# Designing an antibody Fv against a nucleotidyl transferase domain: mutations at the interface, one trial at a time

Target, a polymerase nucleotidyl transferase domain-containing protein from unclassified Candidatus Sumerlaeota: MTVRNRNIDISDEKIEAFCRKWKIRELSLFGSVLREDFGPESDVDFLVVFAPEANWSLLDVIGAEQELSALLGRPVDLVEKQVVKNSANWIRRRHILNTARTVYDG

Starting design, an antibody Fv with heavy chain (H:) and light chain (L:), each numbered sequentially: VH: EVQLAESGGGLVQPGGSLRLSCAASGFNIGDYSMHWVRQVTGNGLEWVSTITRHGFIFYSDSVKGRFTVSRENAKNALFLQINGLRAGDTAVYYCARLTHTYFKANLLWGRGTLVTVSS VL: DIQMTQSPSSLSASLGDRVTITCRASQTIGIDLNWYQQKPGKAPKLLIYGASILAIGVPSRFSGSGSGTDFTLTISSLQPEDFATYYCQQFDRYGRVTFGQGTRLEIK

The predicted pose of the binder on its target:
């Protein structure tokens, strides 16, 4: 019925519809939304895995980000999991990948 | 009002090192993806490195292992440590901010700082 | 990696001429293409974004067109201040930057 995180509240149906529209196979929360210091001004950070056939441009990803922001009523940041995996910053890479919490798995 | 100002360029011998700085004003540097781009005299623009707002870091193949990008949010500044310098690294180095809105993604540029590698 | 190829590499033209510069991407990029103008000693200046949309303050003699892999910058009637180097530029979907090699536009 709703996303299982005390810091945000959105129906599973809306998340599923969004993910199907944007060809998303996996959507996970990371960052401050998972922590006690998350506040009303904080962005909601998501890791996303798009289907292989999704040929999104940067502007497409920005558009998806804006659509999800409208659904949640707050700023959203969509970060592709591949960006995290390919980052030279291994400490942040390891932390994010070990702590992310999946909210949709298609 | 929104501005980027590079510094730290200069003349250096092959194999030497420099630390380039980019001071940001009118915005918080930690909120944006920031880039280093260089231009060898008479040649085109070459992407060097990116650090995203989340701290993800990327380098072009030509600089991997020699260059290190960082930022210090308390100073509102971006840095590029450039080591093992070669003649081919002689260039104007720009810092740039990725700016995007509804339909637009483009770069906001600094003025550049010149690095010259010569013996 | 996406490669951007501009044509021609250099071009001589007279005041009042119509000039066309092309940019080809190695794979489709939709309309995510920018055009920049650069004069010696200056940072690049945005002319066109989204393949065809004029940046604020850019004269209407500049126009852009194209989608997918083939893009065109047109200057309808050259002015003295238009002699410069022009670059196409795109971001990959991760926000990394790719430039064309540039087109130098010179007085004939």
């Amino acid at each position: 019925m709703t996303v299982r995180n005390r810091n945000i509240d959105i129906s599973d149906e809306k998340i599923e519809a969004f993910c199907r529209k944007w060809k998303i196979r996996e959507l996970s929360l990371f960052g401050s939304v998972l922590r006690e210091d998350f506040g009303p001004e904080s962005d909601v950070d998501f890791l996303v895995v798009f289907a292989p056939e999704a040929n999104w441009s940067l502007l497409d990803v920005i558009g998806a980000e804006q659509e999800l922001s409208a659904l949640l009523g707050r700023p959203v940041d969509l970060v592709e999991k591949q960006v995290v995996k390919n980052s030279a910053n291994w400490i942040r890479r390891r932390h994010i990948l070990n702590t992310a919490r999946t909210v949709y798995d298609g | 009002e929104v501005q980027l100002a590079e510094s730290g360029g200069g003349l250096v011998q092959p194999g030497g090192s420099l630390r380039l700085s980019c001071a940001a004003s009118g915005f918080n540097i930690g909120d944006y993806s920031m880039h280093w781009v260089r231009q060898v005299t008479g040649n085109g623009l070459e992407w060097v490195s990116t650090i995203t707002r989340h701290g993800f870091i990327f380098y072009s193949d030509s600089v991997k292992g020699r260059f290190t990008v960082s930022r210090e949010n308390a100073k509102n500044a971006l840095f590029l440590q450039i080591n093992g310098l070669r003649a081919g690294d002689t260039a104007v180095y720009y810092c740039a901010r990725l700016t995007h809105t509804y339909f637009k993604a483009n770069l906001l540029w600094g003025r550049g700082t010149l690095v010259t590698v010569s013996s | 990696d996406i490669q951007m190829t501009q044509s021609p590499s250099s071009l001589s033209a007279s005041l009042g001429d119509r000039v066309t510069i092309t940019c080809r991407a190695s794979q489709t990029i939709g309309i995510d293409l920018n055009w920049y103008q650069q004069k010696p000693g200056k940072a690049p200046k945005l002319l066109i974004y989204g393949a065809s949309i004029l940046a604020i303050g850019v004269p209407s003699r500049f126009s852009g067109s194209g989608s997918g892999t083939d893009f065109t910058l047109t200057i309808s009637s050259l002015q003295p201040e238009d002699f410069a180097t022009y670059y196409c530029q795109q971001f990959d979907r991760y926000g990394r930057v790719t430039f064309g090699q540039g087109t130098r536009l010179e007085i004939k």

The structures here are computed models, and every verdict on a mutation comes from predicted interface quality, not from a measured affinity.

## CDR-H2, CDR-H3 and the light-chain edge

Trial 1 combines H:Arg53Phe, H:His100Asn and H:Tyr102His. In the template, H:Arg53 in CDR-H2 forms salt bridges with target Asp43, Asp45 and Asp77. H:His100 in CDR-H3 packs against target Ile62, while H:Tyr102 has no steady contact with the target.

Predicted affinity falls sharply, and the template stays as it is. The model no longer places the binder reliably, so the new side chains' contacts can't be read. The likeliest problem is charge: Phe can't pair with three acidic residues as Arg does. Still, three mutations came together, and the trial doesn't separate them.

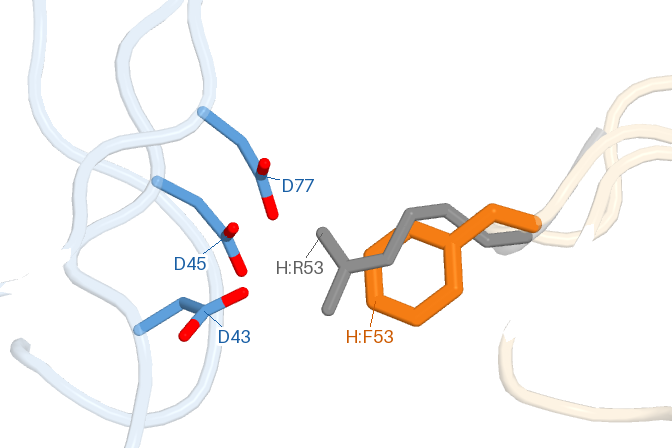
Close-up of H:Arg53Phe, with the old side chain in gray, the new one in orange and target Asp43, Asp45 and Asp77 in blue. Dashes in these pictures mark polar contacts in a single prediction; a bond that most other predictions lack is treated as absent in the text.

Trial 2 is a single mutation in CDR-L3, L:Tyr94Phe. It removes one hydroxyl and keeps the aromatic ring. In the template, L:Tyr94 packs against target Val83.

Predicted affinity barely moves, so the template is kept. L:Phe94 now rests on target Gln82 instead. Elsewhere, H:His100 loses its packing on target Ile62 and L:Phe91 loses its packing on target Leu58. The template's Tyr makes no hydrogen bond to the target here, which may be why losing the hydroxyl costs so little.

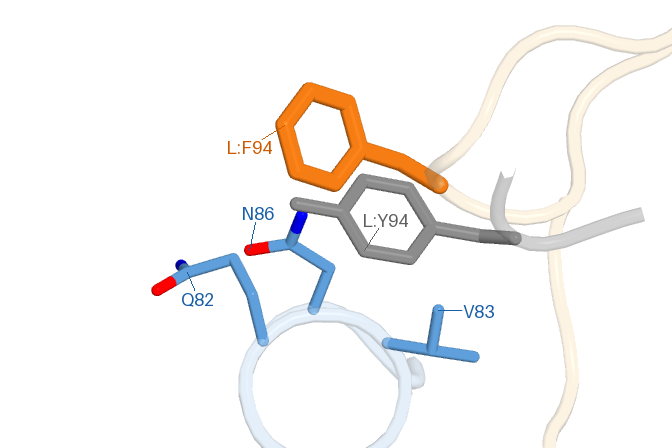
Close-up of L:Tyr94Phe, with the old binder laid onto the new pose and target Gln82, Val83 and Asn86 drawn.

Trial 3 brings H:Ile57Val, H:Tyr102Thr and L:Asp92His. H:Ile57, in CDR-H2, runs alongside the target: its backbone hydrogen-bonds to target Ser87 and to the backbone of target Ala88, and it packs on target Ala88 and Asn89. Neither H:Tyr102 nor L:Asp92 has a steady target contact.

The combination is predicted to weaken binding, and the template is unchanged. H:Val57 keeps every contact that Ile had. H:Thr102 grazes target Ile62, and L:His92 lies loosely near target Trp56, Ser57 and Leu58. Meanwhile H:Phe56 loses its packing on target Val79 and Val83, and H:His100 shifts from target Ile62 to Leu59. That lost hydrophobic packing may explain the drop, but no single mutation can be blamed.

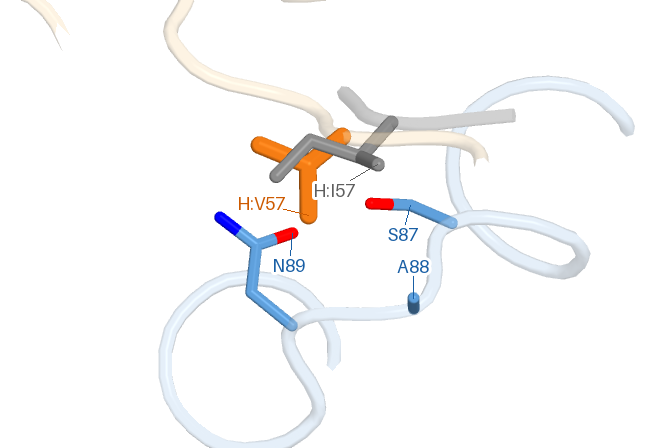
Close-up of H:Ile57Val, with target Ser87, Ala88 and Asn89 drawn.

## Along the CDR-H2 loop

Trial 4 changes three neighbors: H:His54Tyr, H:Phe56Trp and H:Ile57Val. H:His54 packs on target Phe30, Asp45 and Asp77, hydrogen-bonds to Asp77, and uses its backbone to hydrogen-bond to target Arg92. H:Phe56 sits among target Val79, Val83, Val84, Ser87, Arg92 and Ile96. H:Ile57 has the backbone pairing described above.

Here predicted affinity is far lower, and the template carries on untouched. The model gives no dependable position for any of the three new residues. Both aromatic replacements are larger than what they replace, so crowding is a reasonable guess, though the trial can't say which one matters.

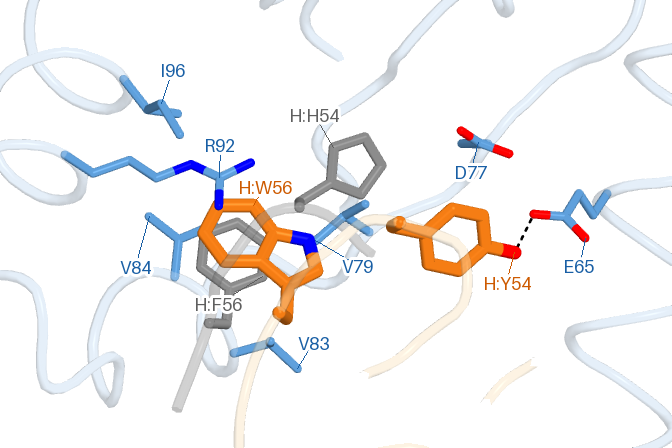
Close-up of H:His54Tyr and H:Phe56Trp, with target Glu65, Asp77, Val79, Val83, Val84, Arg92 and Ile96 drawn.

Trial 5 pairs two CDR-H2 mutations, H:Phe56Tyr and H:Phe58Thr, with L:Asp92Ile in CDR-L3. H:Phe56 fills the mostly hydrophobic site just described, H:Phe58 packs on target Val83, Asn86 and Ser87, and L:Asp92 has no steady contact.

The triple mutant is predicted to weaken binding severely, leaving the template in place. Again the model can't settle on a trustworthy pose. Tyr puts a polar hydroxyl where Phe met mostly nonpolar side chains, and Thr gives up an aromatic ring; either could hurt, and the trial doesn't tell them apart.

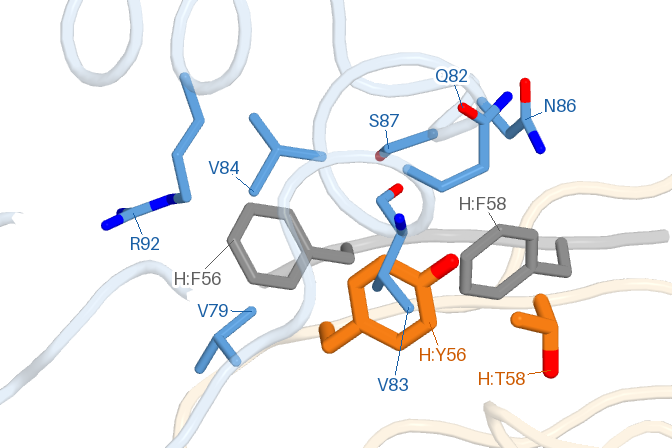
Close-up of H:Phe56Tyr and H:Phe58Thr, with the variant laid onto the earlier design's pose and target Val79, Gln82, Val83, Val84, Asn86, Ser87 and Arg92 drawn.

Trial 6 tests H:Phe58Leu alone. The position stays hydrophobic but loses its ring, which in the template packs on target Val83, Asn86 and Ser87.

Predicted affinity falls, and the template keeps Phe. H:Leu58 holds on to target Asn86 but no longer packs on Val83 or Ser87. Since this is a single mutation, the drop belongs to it; the smaller, non-aromatic side chain probably covers less of the target.

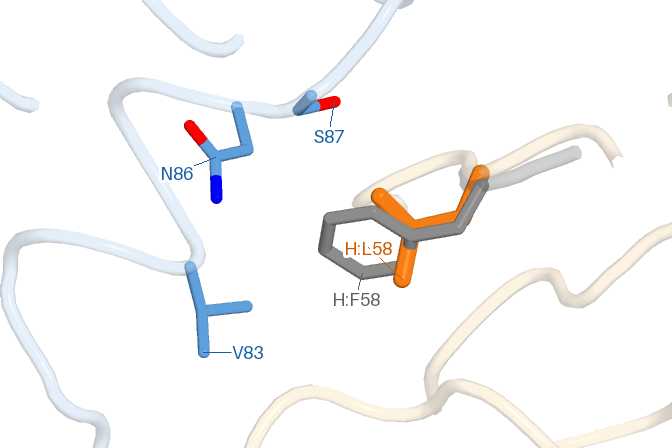
Close-up of H:Phe58Leu, with target Val83, Asn86 and Ser87 drawn.

Trial 7 is H:Gly55Glu, at the CDR-H2 position between His54 and Phe56. The template's Gly has no side chain to offer; its backbone hydrogen-bonds to target Asn89.

Predicted affinity rises, and H:Glu55 joins the template. The backbone hydrogen bond to target Asn89 survives, while L:Arg93 loses its packing on target Glu80. No new contact by the Glu side chain appears, so the contacts alone don't explain the gain. Its negative charge near the positive target Arg92 is a plausible contributor.

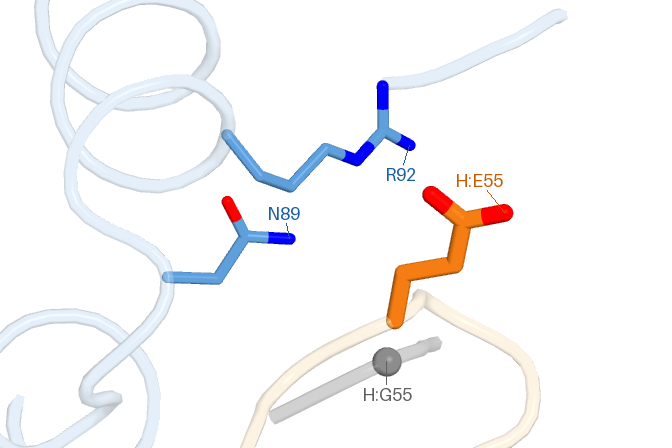
Close-up of H:Gly55Glu, with target Asn89 and Arg92 drawn.

Trial 8 returns to position 57 with H:Ile57Phe, a larger, aromatic side chain. As before, the template's Ile packs on target Ala88 and Asn89 while its backbone bonds to target Ser87 and Ala88.

Predicted affinity is lower, so Ile stays in the template. Yet H:Phe57 retains all those contacts, H:Arg53 gains packing on target Asp77, and L:Arg93 regains packing on target Glu80. The contact list doesn't account for the loss; the extra bulk may simply fit less well.

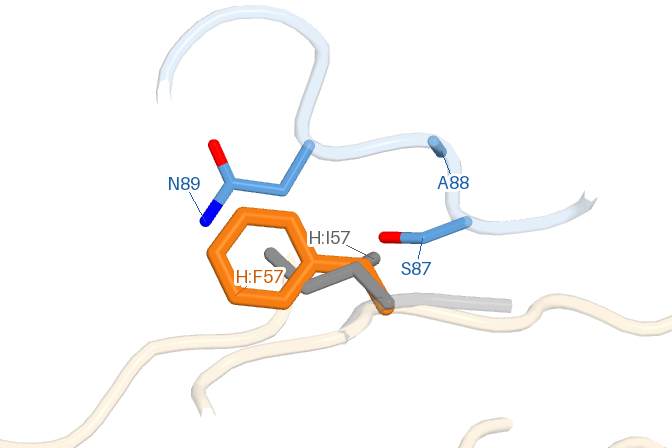
Close-up of H:Ile57Phe, with target Ser87, Ala88 and Asn89 drawn.

## CDR-H3 and CDR-L3

Trial 9 rewrites part of CDR-H3 with H:His100Lys, H:Thr101Gly and H:Tyr102Pro. In the current template, H:His100 packs on target Leu58, H:Tyr102 packs on target Leu59, and H:Thr101 has no steady contact.

The trio is predicted to strengthen binding and becomes part of the template. H:Lys100 packs on target Ile62 and forms a salt bridge with target Glu65. H:Gly101 only brushes Ile62, H:Pro102 has no steady contact, and L:Asp32 moves its packing from target Leu58 to Leu59. The new charge pair is the most obvious candidate for the gain, but Gly and Pro may also matter by changing the loop.

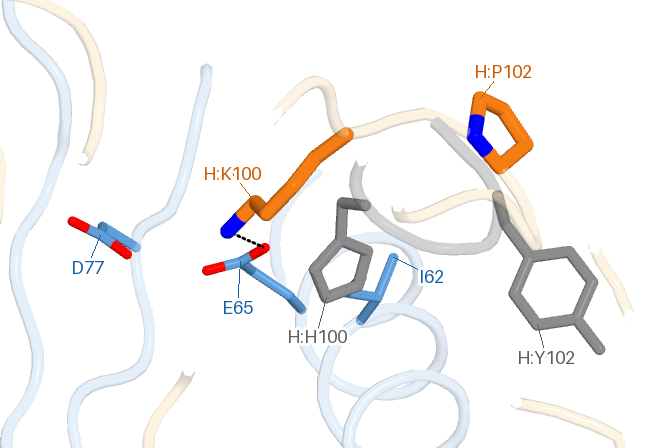
Close-up of H:His100Lys and H:Tyr102Pro, with the old binder laid onto the new pose and target Ile62, Glu65 and Asp77 drawn.

Trial 10 joins H:Asn106Thr in CDR-H3 to L:Arg93Thr and L:Gly95Leu in CDR-L3. L:Arg93 has a salt bridge with target Glu80; H:Asn106 and L:Gly95 have no steady target contact.

Predicted affinity is higher again, and all three mutations are carried forward. L:Thr93 replaces the salt bridge with a hydrogen bond to target Glu80 and also packs on target Leu58, where L:Leu95 packs too. L:Tyr94, itself unchanged, gains packing on and a hydrogen bond to target Asn86. H:Thr106 still touches nothing steadily. Added hydrophobic cover over Leu58 may outweigh the lost charge pair, although the separate contributions are unknown.

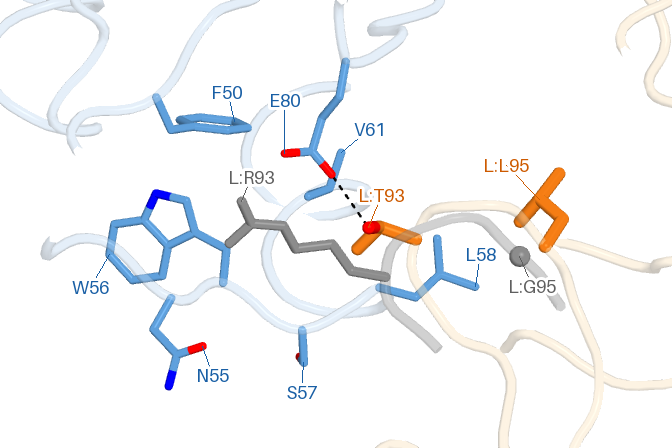
Close-up of L:Arg93Thr and L:Gly95Leu, with target Phe50, Asn55, Trp56, Ser57, Leu58, Val61 and Glu80 drawn.

Trial 11 is H:Phe103Gly, which strips a whole aromatic side chain from CDR-H3. In the template, H:Phe103 makes only marginal contact with target Leu59.

Predicted affinity is essentially unchanged, and the template retains Phe. H:Gly103 has the same marginal contact with Leu59. The Phe side chain probably had little role at the interface to lose.

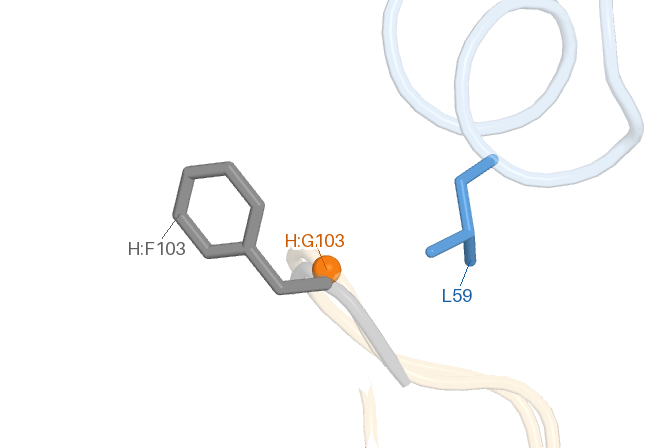
Close-up of H:Phe103Gly, with target Leu59 drawn.

Trial 12 repeats L:Tyr94Phe in the altered surroundings. L:Tyr94 now packs on target Gln82, Val83 and Asn86 and hydrogen-bonds to Asn86, so this time the hydroxyl's loss could matter more.

The prediction is about level, and Tyr remains in the template. L:Phe94 keeps the packing but loses the hydrogen bond. H:Phe56 gains packing on target Val83, and H:Ala105 on target Leu58. These small gains may offset the missing bond; the ring seems to do most of the work here.

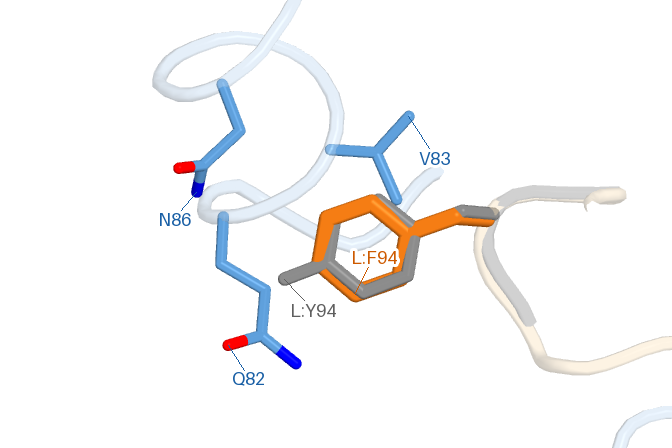
Close-up of L:Tyr94Phe in the later template, with target Gln82, Val83 and Asn86 drawn.

## CDR-L1 and its neighbors

Trial 13 is L:Asp32Ser, swapping a charged side chain in CDR-L1 for a small polar one. The template's Asp packs on target Leu59.

No clear shift in predicted affinity follows, and the template keeps Asp. L:Ser32 still packs on Leu59 and adds hydrogen bonds to target Ser57 and to the backbone of Leu59, while L:Thr93 loses its packing on target Leu58. The gains and the loss may roughly cancel.

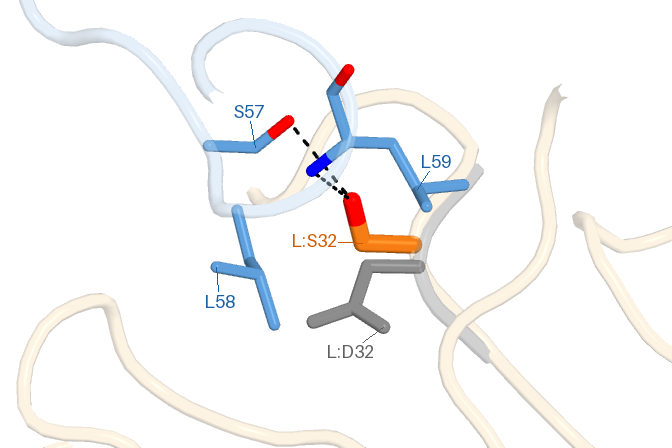
Close-up of L:Asp32Ser, with target Ser57, Leu58 and Leu59 drawn.

Trial 14 is L:Phe91Ile in CDR-L3, replacing an aromatic side chain with a branched aliphatic one. L:Phe91 packs on target Leu58.

Predicted affinity holds steady, so the template is not altered. L:Ile91 also packs on Leu58, H:Ala105 joins it there, and L:Thr93 gains packing on target Ser57. Leu58 is itself aliphatic, and either kind of hydrophobic partner appears to suit it.

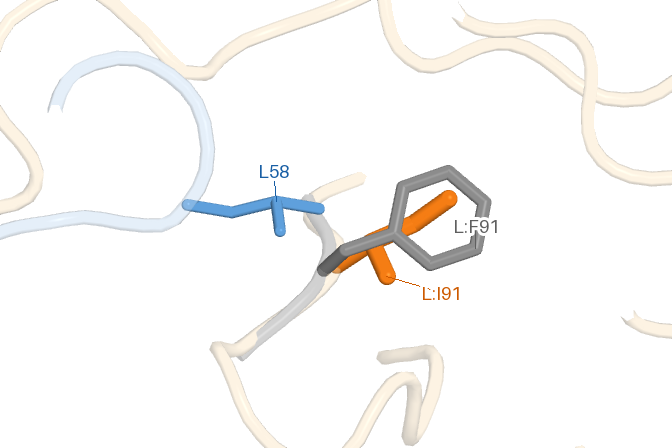
Close-up of L:Phe91Ile, with target Leu58 drawn.

Trial 15 introduces three Trp residues: H:Tyr59Trp in CDR-H2, H:Phe103Trp in CDR-H3 and L:Asp32Trp in CDR-L1. H:Tyr59 packs on target Ala88, H:Phe103 has its marginal contact with target Leu59, and L:Asp32 packs on Leu59.

Predicted affinity drops steeply, and the template stands. L:Trp32 packs on Leu59 and hydrogen-bonds to target Ser57, but H:Trp59 and H:Trp103 make only faint contact with Ala88 and Leu59. L:Thr93 loses both its packing on target Leu58 and its hydrogen bond to Glu80. So much added bulk may disturb the neighboring contacts, though the trial can't say which Trp is responsible.

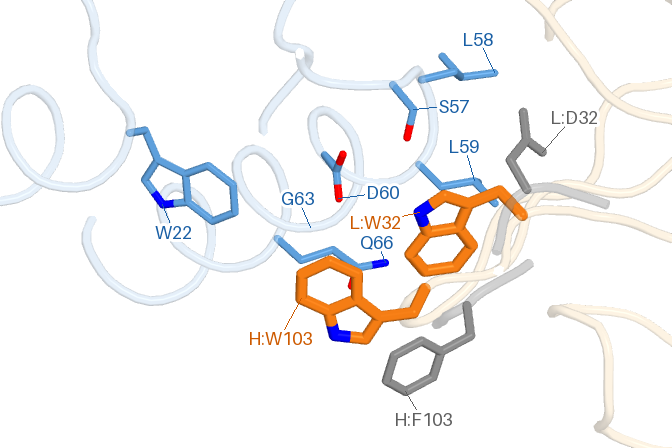
Close-up of H:Phe103Trp and L:Asp32Trp, with target Trp22, Ser57, Leu58, Leu59, Asp60, Gly63 and Gln66 drawn.

## The final design

The best design overall is the template that emerges from trial 10, carrying the mutations of trials 7, 9 and 10. Its predicted affinity is far higher than the starting design's, and its modelled interface is confident. In this model, H:Glu55 also packs on target Arg92.

Final design: VH: EVQLAESGGGLVQPGGSLRLSCAASGFNIGDYSMHWVRQVTGNGLEWVSTITRHEFIFYSDSVKGRFTVSRENAKNALFLQINGLRAGDTAVYYCARLTKGPFKATLLWGRGTLVTVSS VL: DIQMTQSPSSLSASLGDRVTITCRASQTIGIDLNWYQQKPGKAPKLLIYGASILAIGVPSRFSGSGSGTDFTLTISSLQPEDFATYYCQQFDTYLRVTFGQGTRLEIK

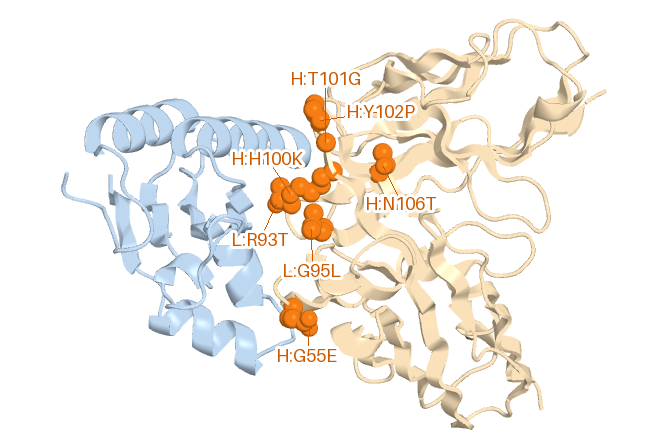
The whole final complex, with the target in pale blue, the binder in pale orange and the side chains that differ from the start as orange spheres.

## What this target wants from a binder

The predictions favor a CDR-H2 that carries much of the interface. Position 53 faces three target Asp residues and suits a positive Arg; its one replacement, Phe, came in a failed group. Position 55 favors Glu over Gly. Position 56 sits in a mostly hydrophobic site and seems to want Phe, since Tyr and Trp both appeared in groups that did badly. Position 57 favors Ile: Phe is worse alone, and Val appears only in losing groups. Position 58 wants the aromatic ring of Phe, with Leu clearly weaker.

In CDR-H3, Lys100 can pair with target Glu65, although its gain came with two other mutations. Position 103 is tolerant, at least of Gly.

On the light chain, the predictions favor hydrophobic cover over target Leu58: Phe or Ile at 91 and, as part of a successful group, Leu at 95 beside Thr at 93. Position 94 needs a ring more than a hydroxyl, and position 32 accepts Asp or Ser.

What to avoid is removing the charge that faces the Asp cluster, trimming the aromatic ring at H:58, or adding bulky aromatics at several positions at once.